# Side-chain swaps in a nanobody against a Stenotrophomonas DUF6966 protein

The target is a DUF6966 domain-containing protein from Stenotrophomonas.

Target sequence: MSSANRALHAVVSELEALLRGDGERHWADWMRRVITQLEQGNPGAPESLLRAYGGMGSFNDLALGQDYSNGHFQWKADAGELNDRLDALRGRAWELARAIRDGTPGPR

Starting nanobody, numbered sequentially rather than by an antibody scheme: QLQLVESGGGLVQAGGSLRLSCTASGSYYTMGWFRQGPGKEREFVAYIRGRGSITYYADSVKGRFTISRDNAKNTLYLQMNSLKSEDTAVYYCAALARGSHNQQVWGKGTRVTVSS

Co-folded model of the target and the binder:
């Protein structure tokens, strides 16, 4: 696995853990599929990740830190920190995947 | 600074309909509707995740209320149908603001009165 693919694998692994820990199974499963592709050496992995990024309602519009059960809702105490971390990881993953897909070297 | 402005409240007969709007000026992570009836604690009504593909509702409003979002206008809506006297409340829009100091931001509220 190339240095760029190892960097992407690390970021997407952190994304999966963050998403799953907050109960966001749909997008966590998406990240798991990208991780599997990276581990298999599948060159389509960056594009599979990038397909999650789109307009409103996509992964790019996702927020974490909501606790909803039995008709009761609240923001978790750490919702701000969860979303700051999500925002950082999401941006880094996008940059790395674009660089790999387009043949551009990743950030130094 | 994130600011939220609700509108669309008013007096309506039981069985009627009303649509509330909340316009955000600034960046946020999530947004939802809450209400406080006379002599009651503030309660959750509805919230929307993403482009409207995932919605959550309080049991008391399921099937009668619909939350939606116009992303171009940065506006959240609450369509309230089959209104009951129990729906009488001040309705609040609330959001989790984007940024390093992440805070819950609340609008000033819009009053809905459902008459018999």
């Amino acid at each position: 696995m190339s240095s760029a693919n190892r960097a992407l694998h690390a970021v997407v692994s952190e994304l999966e853990a963050l998403l799953r820990g907050d109960g966001e199974r749909h997008w966590a499963d998406w990240m798991r599929r990208v991780i599997t592709q990276l581990e298999q050496g599948n060159p389509g992995a960056p594009e599979s990740l990038l397909r999650a990024y789109g307009g409103m309602g996509s992964f790019n519009d996702l927020a974490l830190g909501q606790d909803y059960s039995n008709g009761h809702f609240q923001w978790k105490a750490d919702a701000g920190e969860l979303n700051d971390r999500l925002d950082a990881l999401r941006g880094r993953a996008w940059e790395l995947a674009r660089a790999i897909r387009d043949g551009t070297p990743g950030p130094r | 600074q994130l600011q939220l402005v609700e509108s669309g409240g008013g007096l309506v007969q039981a069985g009627g309909s009303l649509r509330l709007s909340c316009t955000a000026s600034g960046s946020y992570y999530t947004m939802g509707w809450f209400r406080q009836g006379p002599g009651k604690e503030r309660e959750f009504v509805a919230y929307i995740r993403g482009r409207g593909s995932i919605t959550y509702y309080a049991d008391s409003v399921k099937g009668r209320f619909t939350i939606s979002r116009d992303n171009a206008k940065n506006t959240l809506y609450l369509q309230m149908n089959s209104l009951k006297s129990e729906d009488t409340a001040v309705y609040y829009c609330a959001a989790l603001a984007r940024g390093s100091h992440n805070q819950q931001v609340w609008g000033k509220g819009t009053r809905v009165t459902v008459s018999s």

All structures and binding outcomes here are computed, not measured.

## G50S and S100R

The nanobody's G50, in CDR2, grazes target D61, and S100, in CDR3, grazes target D84. Binding-wise, the double mutant is predicted to be impaired. It finds no reliable pose, so contacts cannot tell us which swap is responsible. The starting design remains our template.

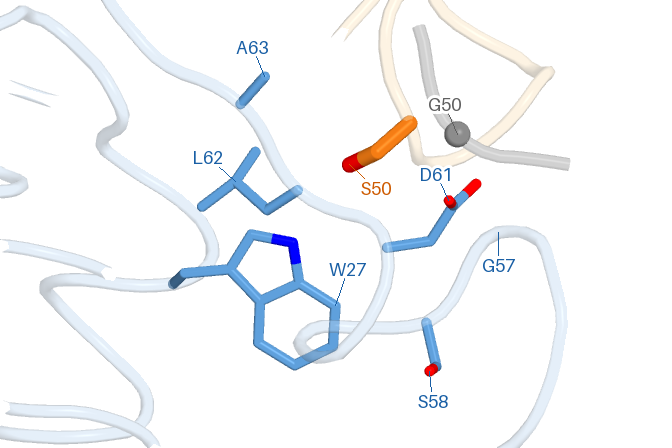
G50S near target D61 and L62, with the old side chain gray, the new one orange and target residues blue. Throughout, dashed lines are the polar contacts of just the one model drawn; the text counts only contacts that most of the models share.

## Y56G and R98P

Y56, at the end of CDR2, rests on target Y68, while R98 in CDR3 forms a salt bridge with target D87. Grafting both swaps onto the template loosens its predicted grip. No dependable pose emerges; losing the ring, losing the charge or altering backbone flexibility could each contribute.

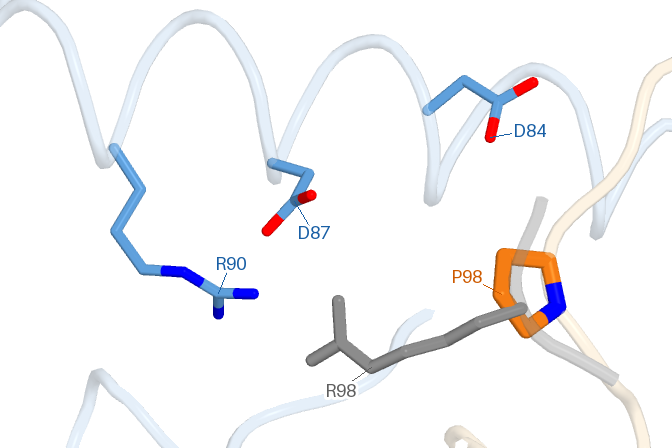
R98P laid onto the template's pose, near target D84, D87 and R90.

## S53G and H101R

S53 in CDR2 just brushes target G57, and H101 in CDR3 has no steady partner. This mutant is predicted to be a stronger binder than the template, and replaces it.

Neither new residue holds a target contact. Elsewhere, binder Y47 now packs against target W75, and binder T30 trades its hydrogen bond to that tryptophan for packing. The benefit looks indirect, and neither swap can claim it alone.

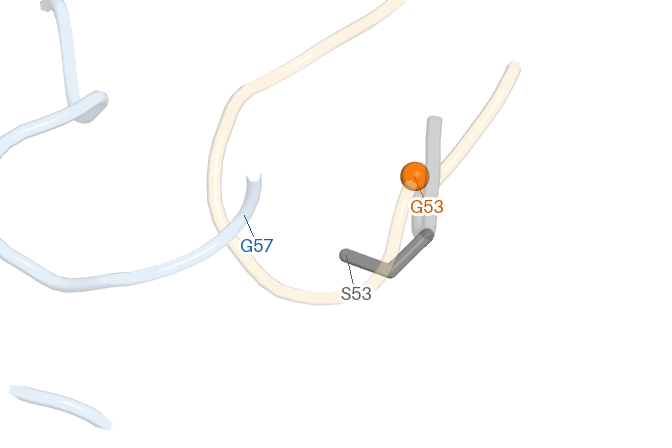
S53G beside target G57.

## G50R

Binder G50 now lies lightly against target D61 and L62. With arginine here, predicted binding suffers. R50 only skims D61, making no salt bridge, and binder Y47 loses its packing on target W75. Perhaps the loop needs glycine's small size or backbone freedom.

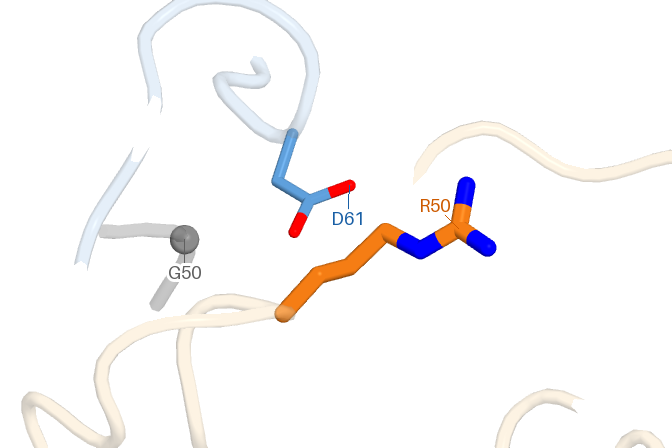
G50R near target D61, with the template laid onto the mutant's pose.

## R49Y and R51Y

Of these two CDR2 arginines, R49 pairs with target E24 and R51 has no lasting contact. With both turned to tyrosine, the modelled interface is plausibly far less stable. The pose becomes uncertain, though removing two positive charges near an acidic surface is a reasonable suspect.

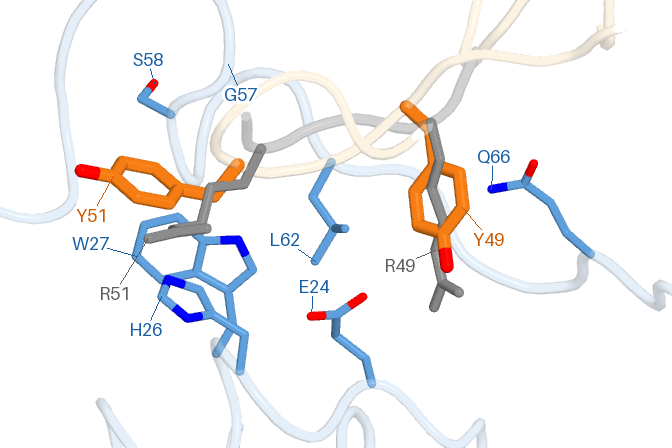
R49Y and R51Y, with target residues including E24, L62 and Q66.

## Y47E and N102Q

Y47, at the base of CDR2, hydrogen-bonds to target Q66 and packs against Q66, F73 and W75. N102 in CDR3 brushes target A77, D78 and G80. What these swaps do to predicted binding is strengthen it, and both join the template.

E47 hydrogen-bonds to target Q66, Y68 and W75 while still touching F73; Q102 has no steady contact. Binder R49 gains packing on target Q66, and binder R51 a salt bridge to target D61. A carboxylate should suit that cluster of amide, phenol and indole donors, although its effect cannot be separated from that of N102Q.

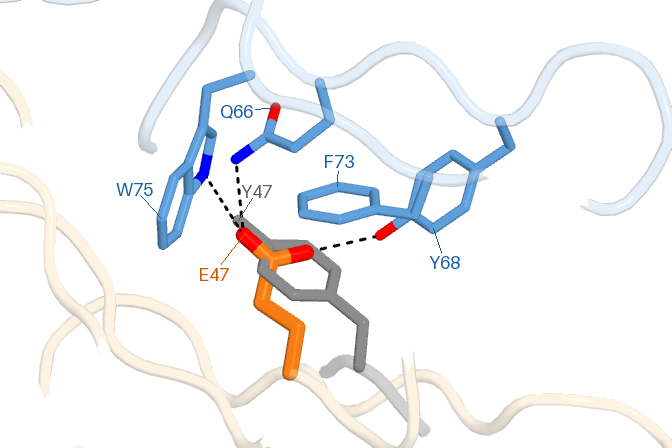
Y47E among target Q66, Y68, F73 and W75.

## L96V

L96 in CDR3 sits against target W75 and A79. Binding-wise, the valine mutant is predicted to be improved, and it becomes the template.

V96 keeps both partners. Binder S100 gains packing on target E81 and a backbone hydrogen bond to D84, and binder Q104 bonds to the backbone of target W75, though binder E47 loses its bond to target Y68. The shorter side chain probably lets CDR3 settle closer.

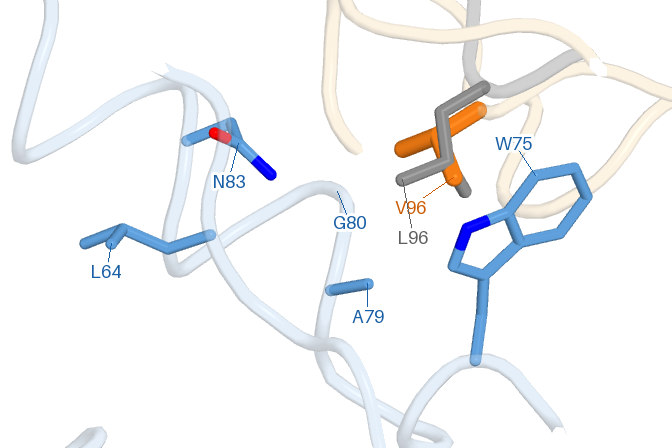
L96V against target W75 and A79.

## R49S and Q104E

Binder R49 now packs against target A63 and Q66 and hydrogen-bonds to Y68. Q104, late in CDR3, lies on target W75 and bonds to its backbone. Grafting in both swaps greatly loosens the predicted grip, leaving no trustworthy pose. Glutamate cannot donate a hydrogen bond as glutamine does, and both swaps make the binder more negative; either feature might matter.

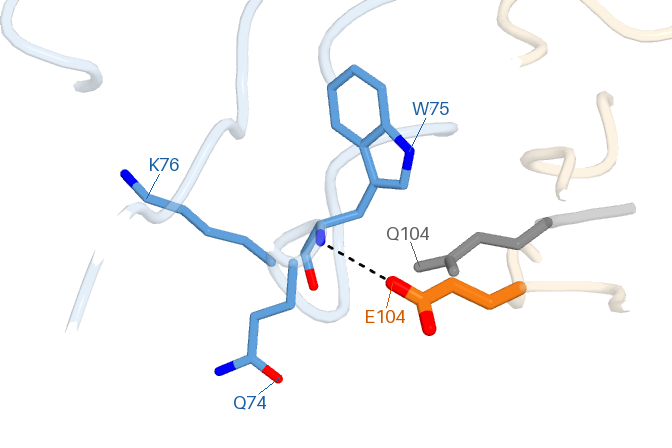
Q104E beside target Q74, W75 and K76.

## R51S and V96L

The backbone of binder R51 bonds to target D61, and binder V96 touches target W75 and A79. With this pair of swaps, computed binding suffers.

S51 adds a hydrogen bond to D61 and L96 keeps valine's partners, but binder S100 loses target E81 and D84, and binder T30 loses target A63. The S100 contacts arrived with valine and leave with it, suggesting that leucine holds CDR3 away.

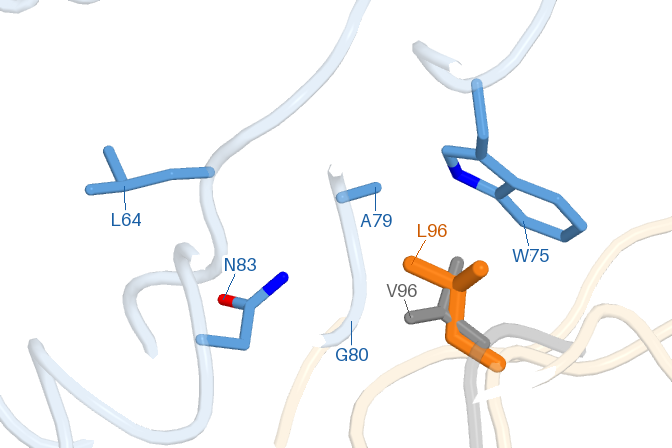
V96L against target W75 and A79.

## Y29W and G50P

Y29 in CDR1 lies along a target helix, packing against N83, D84 and D87 and hydrogen-bonding to both the side chain and backbone of D84. Binder G50 grazes target D61. After these swaps, the modelled interface is plausibly less stable.

W29 keeps the packing but loses the backbone bond. Binder R51 picks up target G55 and N60, while binder S100 loses target E81 and D84, and binder R49 loses target Q66. Either the larger ring or the stiffer proline could be shifting the loops.

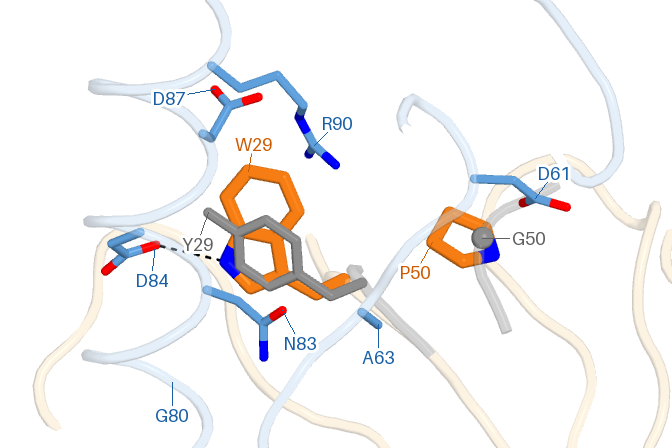
Y29W and G50P, with target D61, N83, D84 and D87.

## R51E

Binder R51 holds target D61 through a backbone hydrogen bond. What glutamate does to predicted binding is weaken it severely. That bond survives, but two carboxylates now sit close together and probably repel. Binder Y29, E47 and G53 each lose a hydrogen bond, and new contacts from binder G52 and Q103 evidently do not compensate.

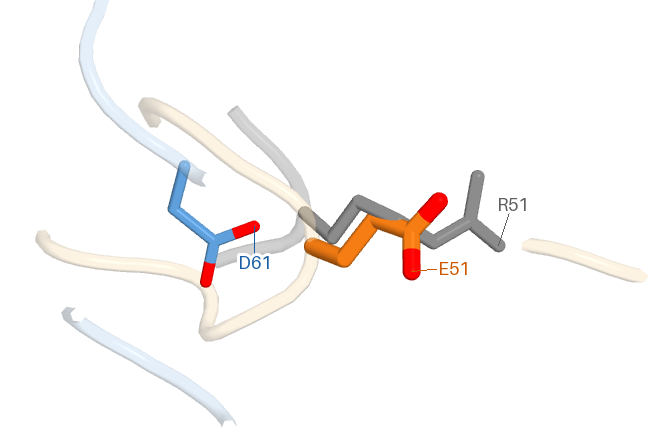
R51E beside target D61.

## T30V

T30 in CDR1 nestles against target A63 and W75. Binding-wise, the valine mutant is predicted to be impaired. V30 keeps only W75, and although CDR2 gains hydrogen bonds, binder Y29, F34 and E47 lose packing on target D87, F73 and W75 respectively. The two side chains are nearly the same shape, so threonine's hydroxyl seems to matter.

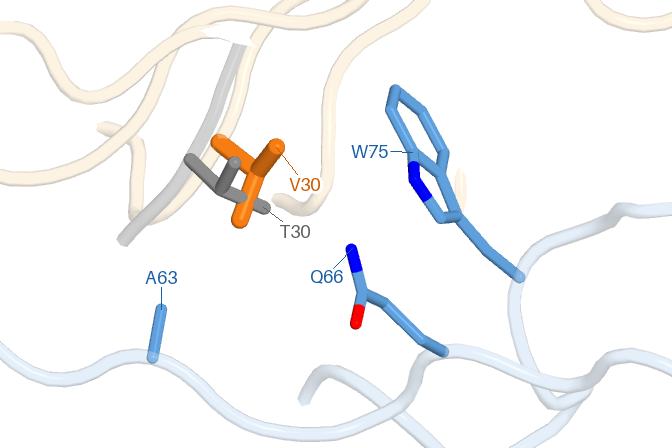
T30V near target A63, Q66 and W75.

## Y29T

Binder Y29 spans target N83, D84 and D87. Grafting threonine into its place loosens the template's predicted grip sharply. The mutant has no convincing pose, presumably because a short side chain cannot deliver its hydroxyl to D84 or cover the helix.

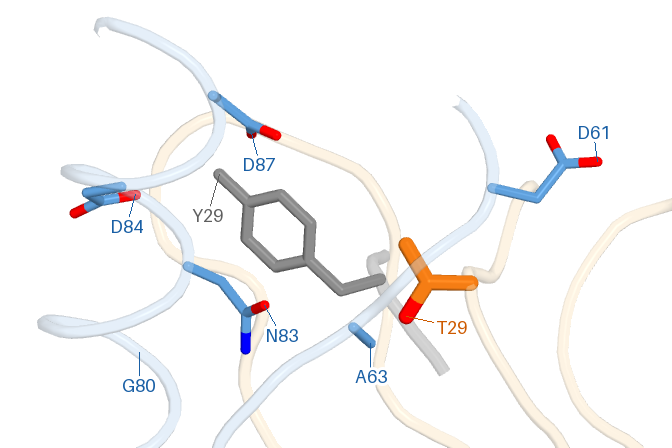
Y29T with target N83, D84 and D87.

## Y29P and G99Y

Binder Y29 and the backbone of G99, in CDR3, both hydrogen-bond to target D84. This mutant is predicted to be a far weaker binder than the template. It cannot be placed reliably. Proline removes the aromatic ring, and tyrosine at 99 may crowd the helix, but their effects are confounded.

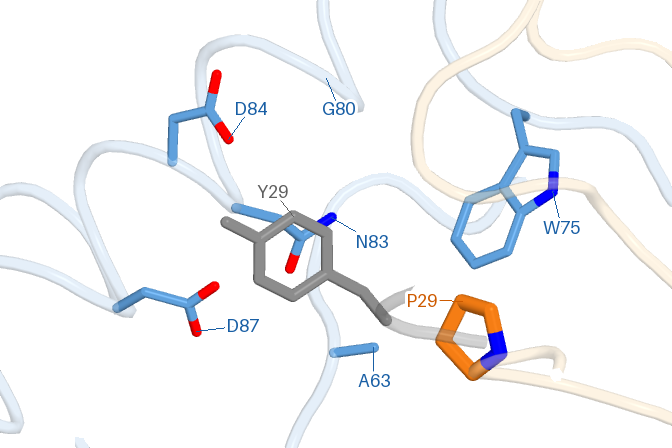
Y29P near target N83, D84 and D87.

## Y29N and V96A

Binder Y29 covers the helix around target D84, and binder V96 meets target W75 and A79. With both swapped, predicted binding suffers badly. There is no settled pose to inspect, but shrinking both side chains probably sacrifices packing at both patches.

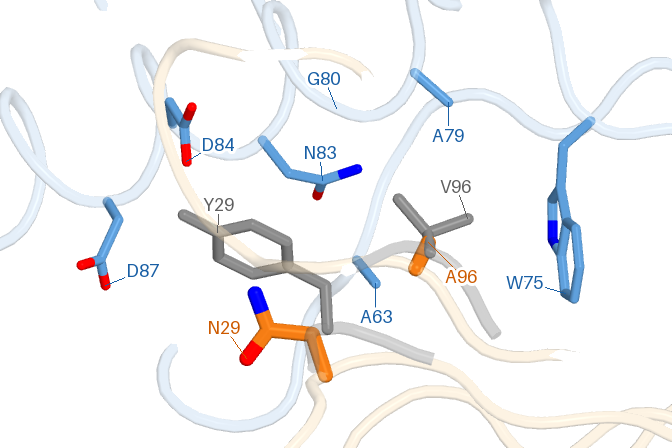
Y29N and V96A laid onto the template's pose, near target W75, A79 and D84.

## Y56F

In the current template, binder Y56 only brushes target Y68. After the swap, the modelled interface is plausibly as stable as before, and the template keeps tyrosine. F56 makes the same glancing contact, so the hydroxyl appears dispensable. Binder S100 slips off target E81 at no evident cost.

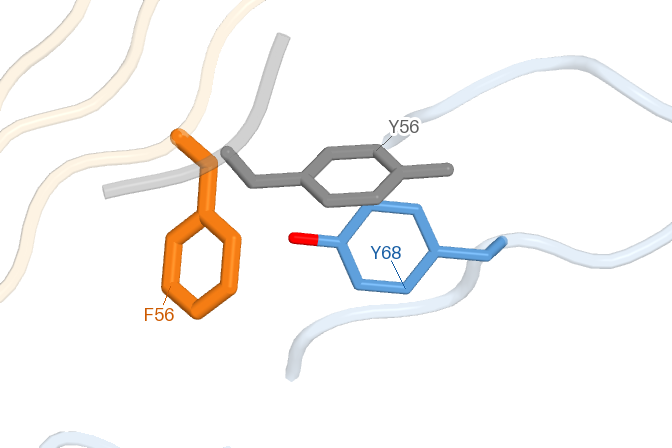
Y56F beside target Y68.

## R49S

Binder R49 leans on target A63 and Q66 and bonds to Y68. What serine does to predicted binding is leave it about as is, so the template stays.

S49 hydrogen-bonds to target D61, and binder R51 gains packing on target N60 and D61, perhaps offsetting the arginine's lost contacts. This points to Q104E, alone or in combination, as the source of the large loss when the two were paired.

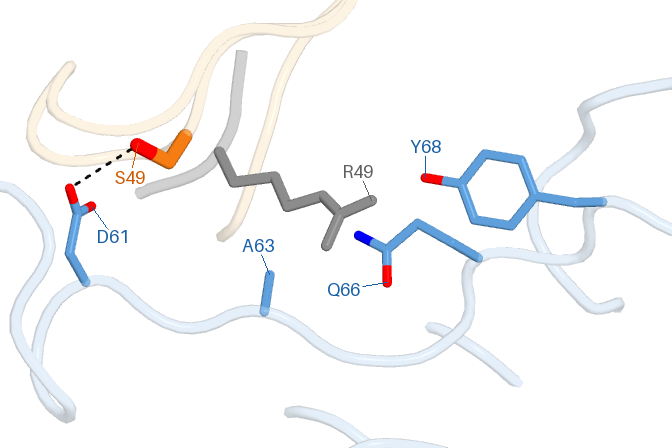
R49S among target D61, A63, Q66 and Y68.

## Y29K

Binder Y29 packs against target N83 and the acidic D84 and D87. Binding-wise, the lysine mutant is predicted to be severely impaired. No reliable pose remains, suggesting that a complementary charge cannot replace the ring's flat surface and well-placed hydroxyl.

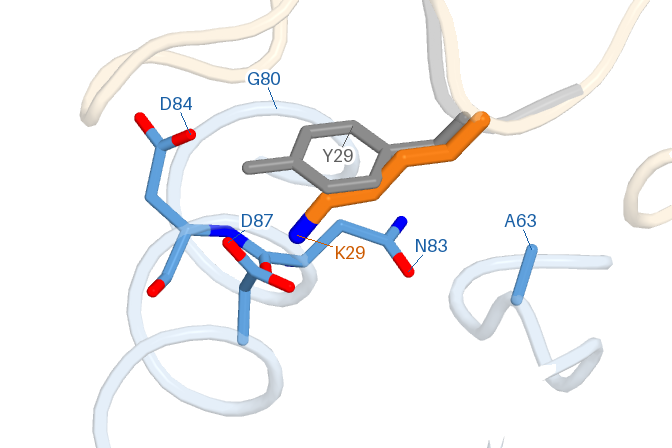
Y29K laid onto the template's pose, near target N83, D84 and D87.

## The final design and what the target wants

The best design carries Y47E, S53G, L96V, H101R and N102Q. It is predicted to bind far better than the start, with moderate confidence in the modelled interface.

Final sequence: QLQLVESGGGLVQAGGSLRLSCTASGSYYTMGWFRQGPGKEREFVAEIRGRGGITYYADSVKGRFTISRDNAKNTLYLQMNSLKSEDTAVYYCAAVARGSRQQQVWGKGTRVTVSS

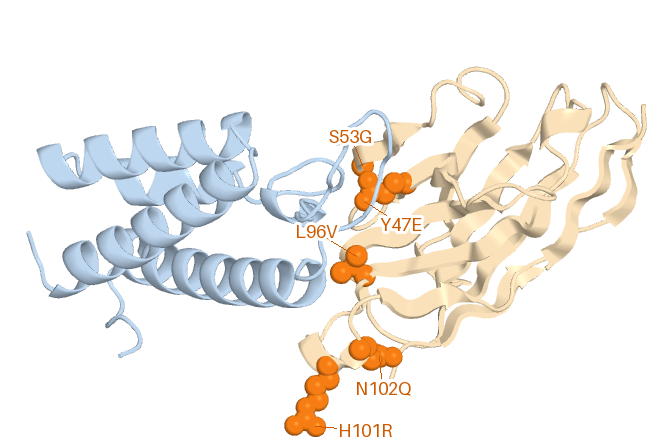
The final complex, with the target pale blue, the binder pale orange and side chains that differ from the start as orange spheres.

The predictions favor a binder that holds two neighboring patches. On the target helix bearing N83, D84 and D87, they favor tyrosine at binder position 29, supported by the R98 salt bridge and backbone bonds from G99 and S100. Around target W75, they favor a mixed rim of binder residues: valine over leucine at 96, threonine over valine at 30, and probably a neutral amide at 104. Binder F34 and F44 cover target F73, and glutamate at 47, tested only in a pair, accepts hydrogen bonds from target Q66 and W75.

Near target D61, the predictions favor keeping binder G50 and avoiding an acid at 51, while serine at 49 and phenylalanine at 56 are tolerated. They argue against removing the ring at 29, and against adding a positive charge merely because an aspartate is near: both G50R and Y29K weaken predicted binding.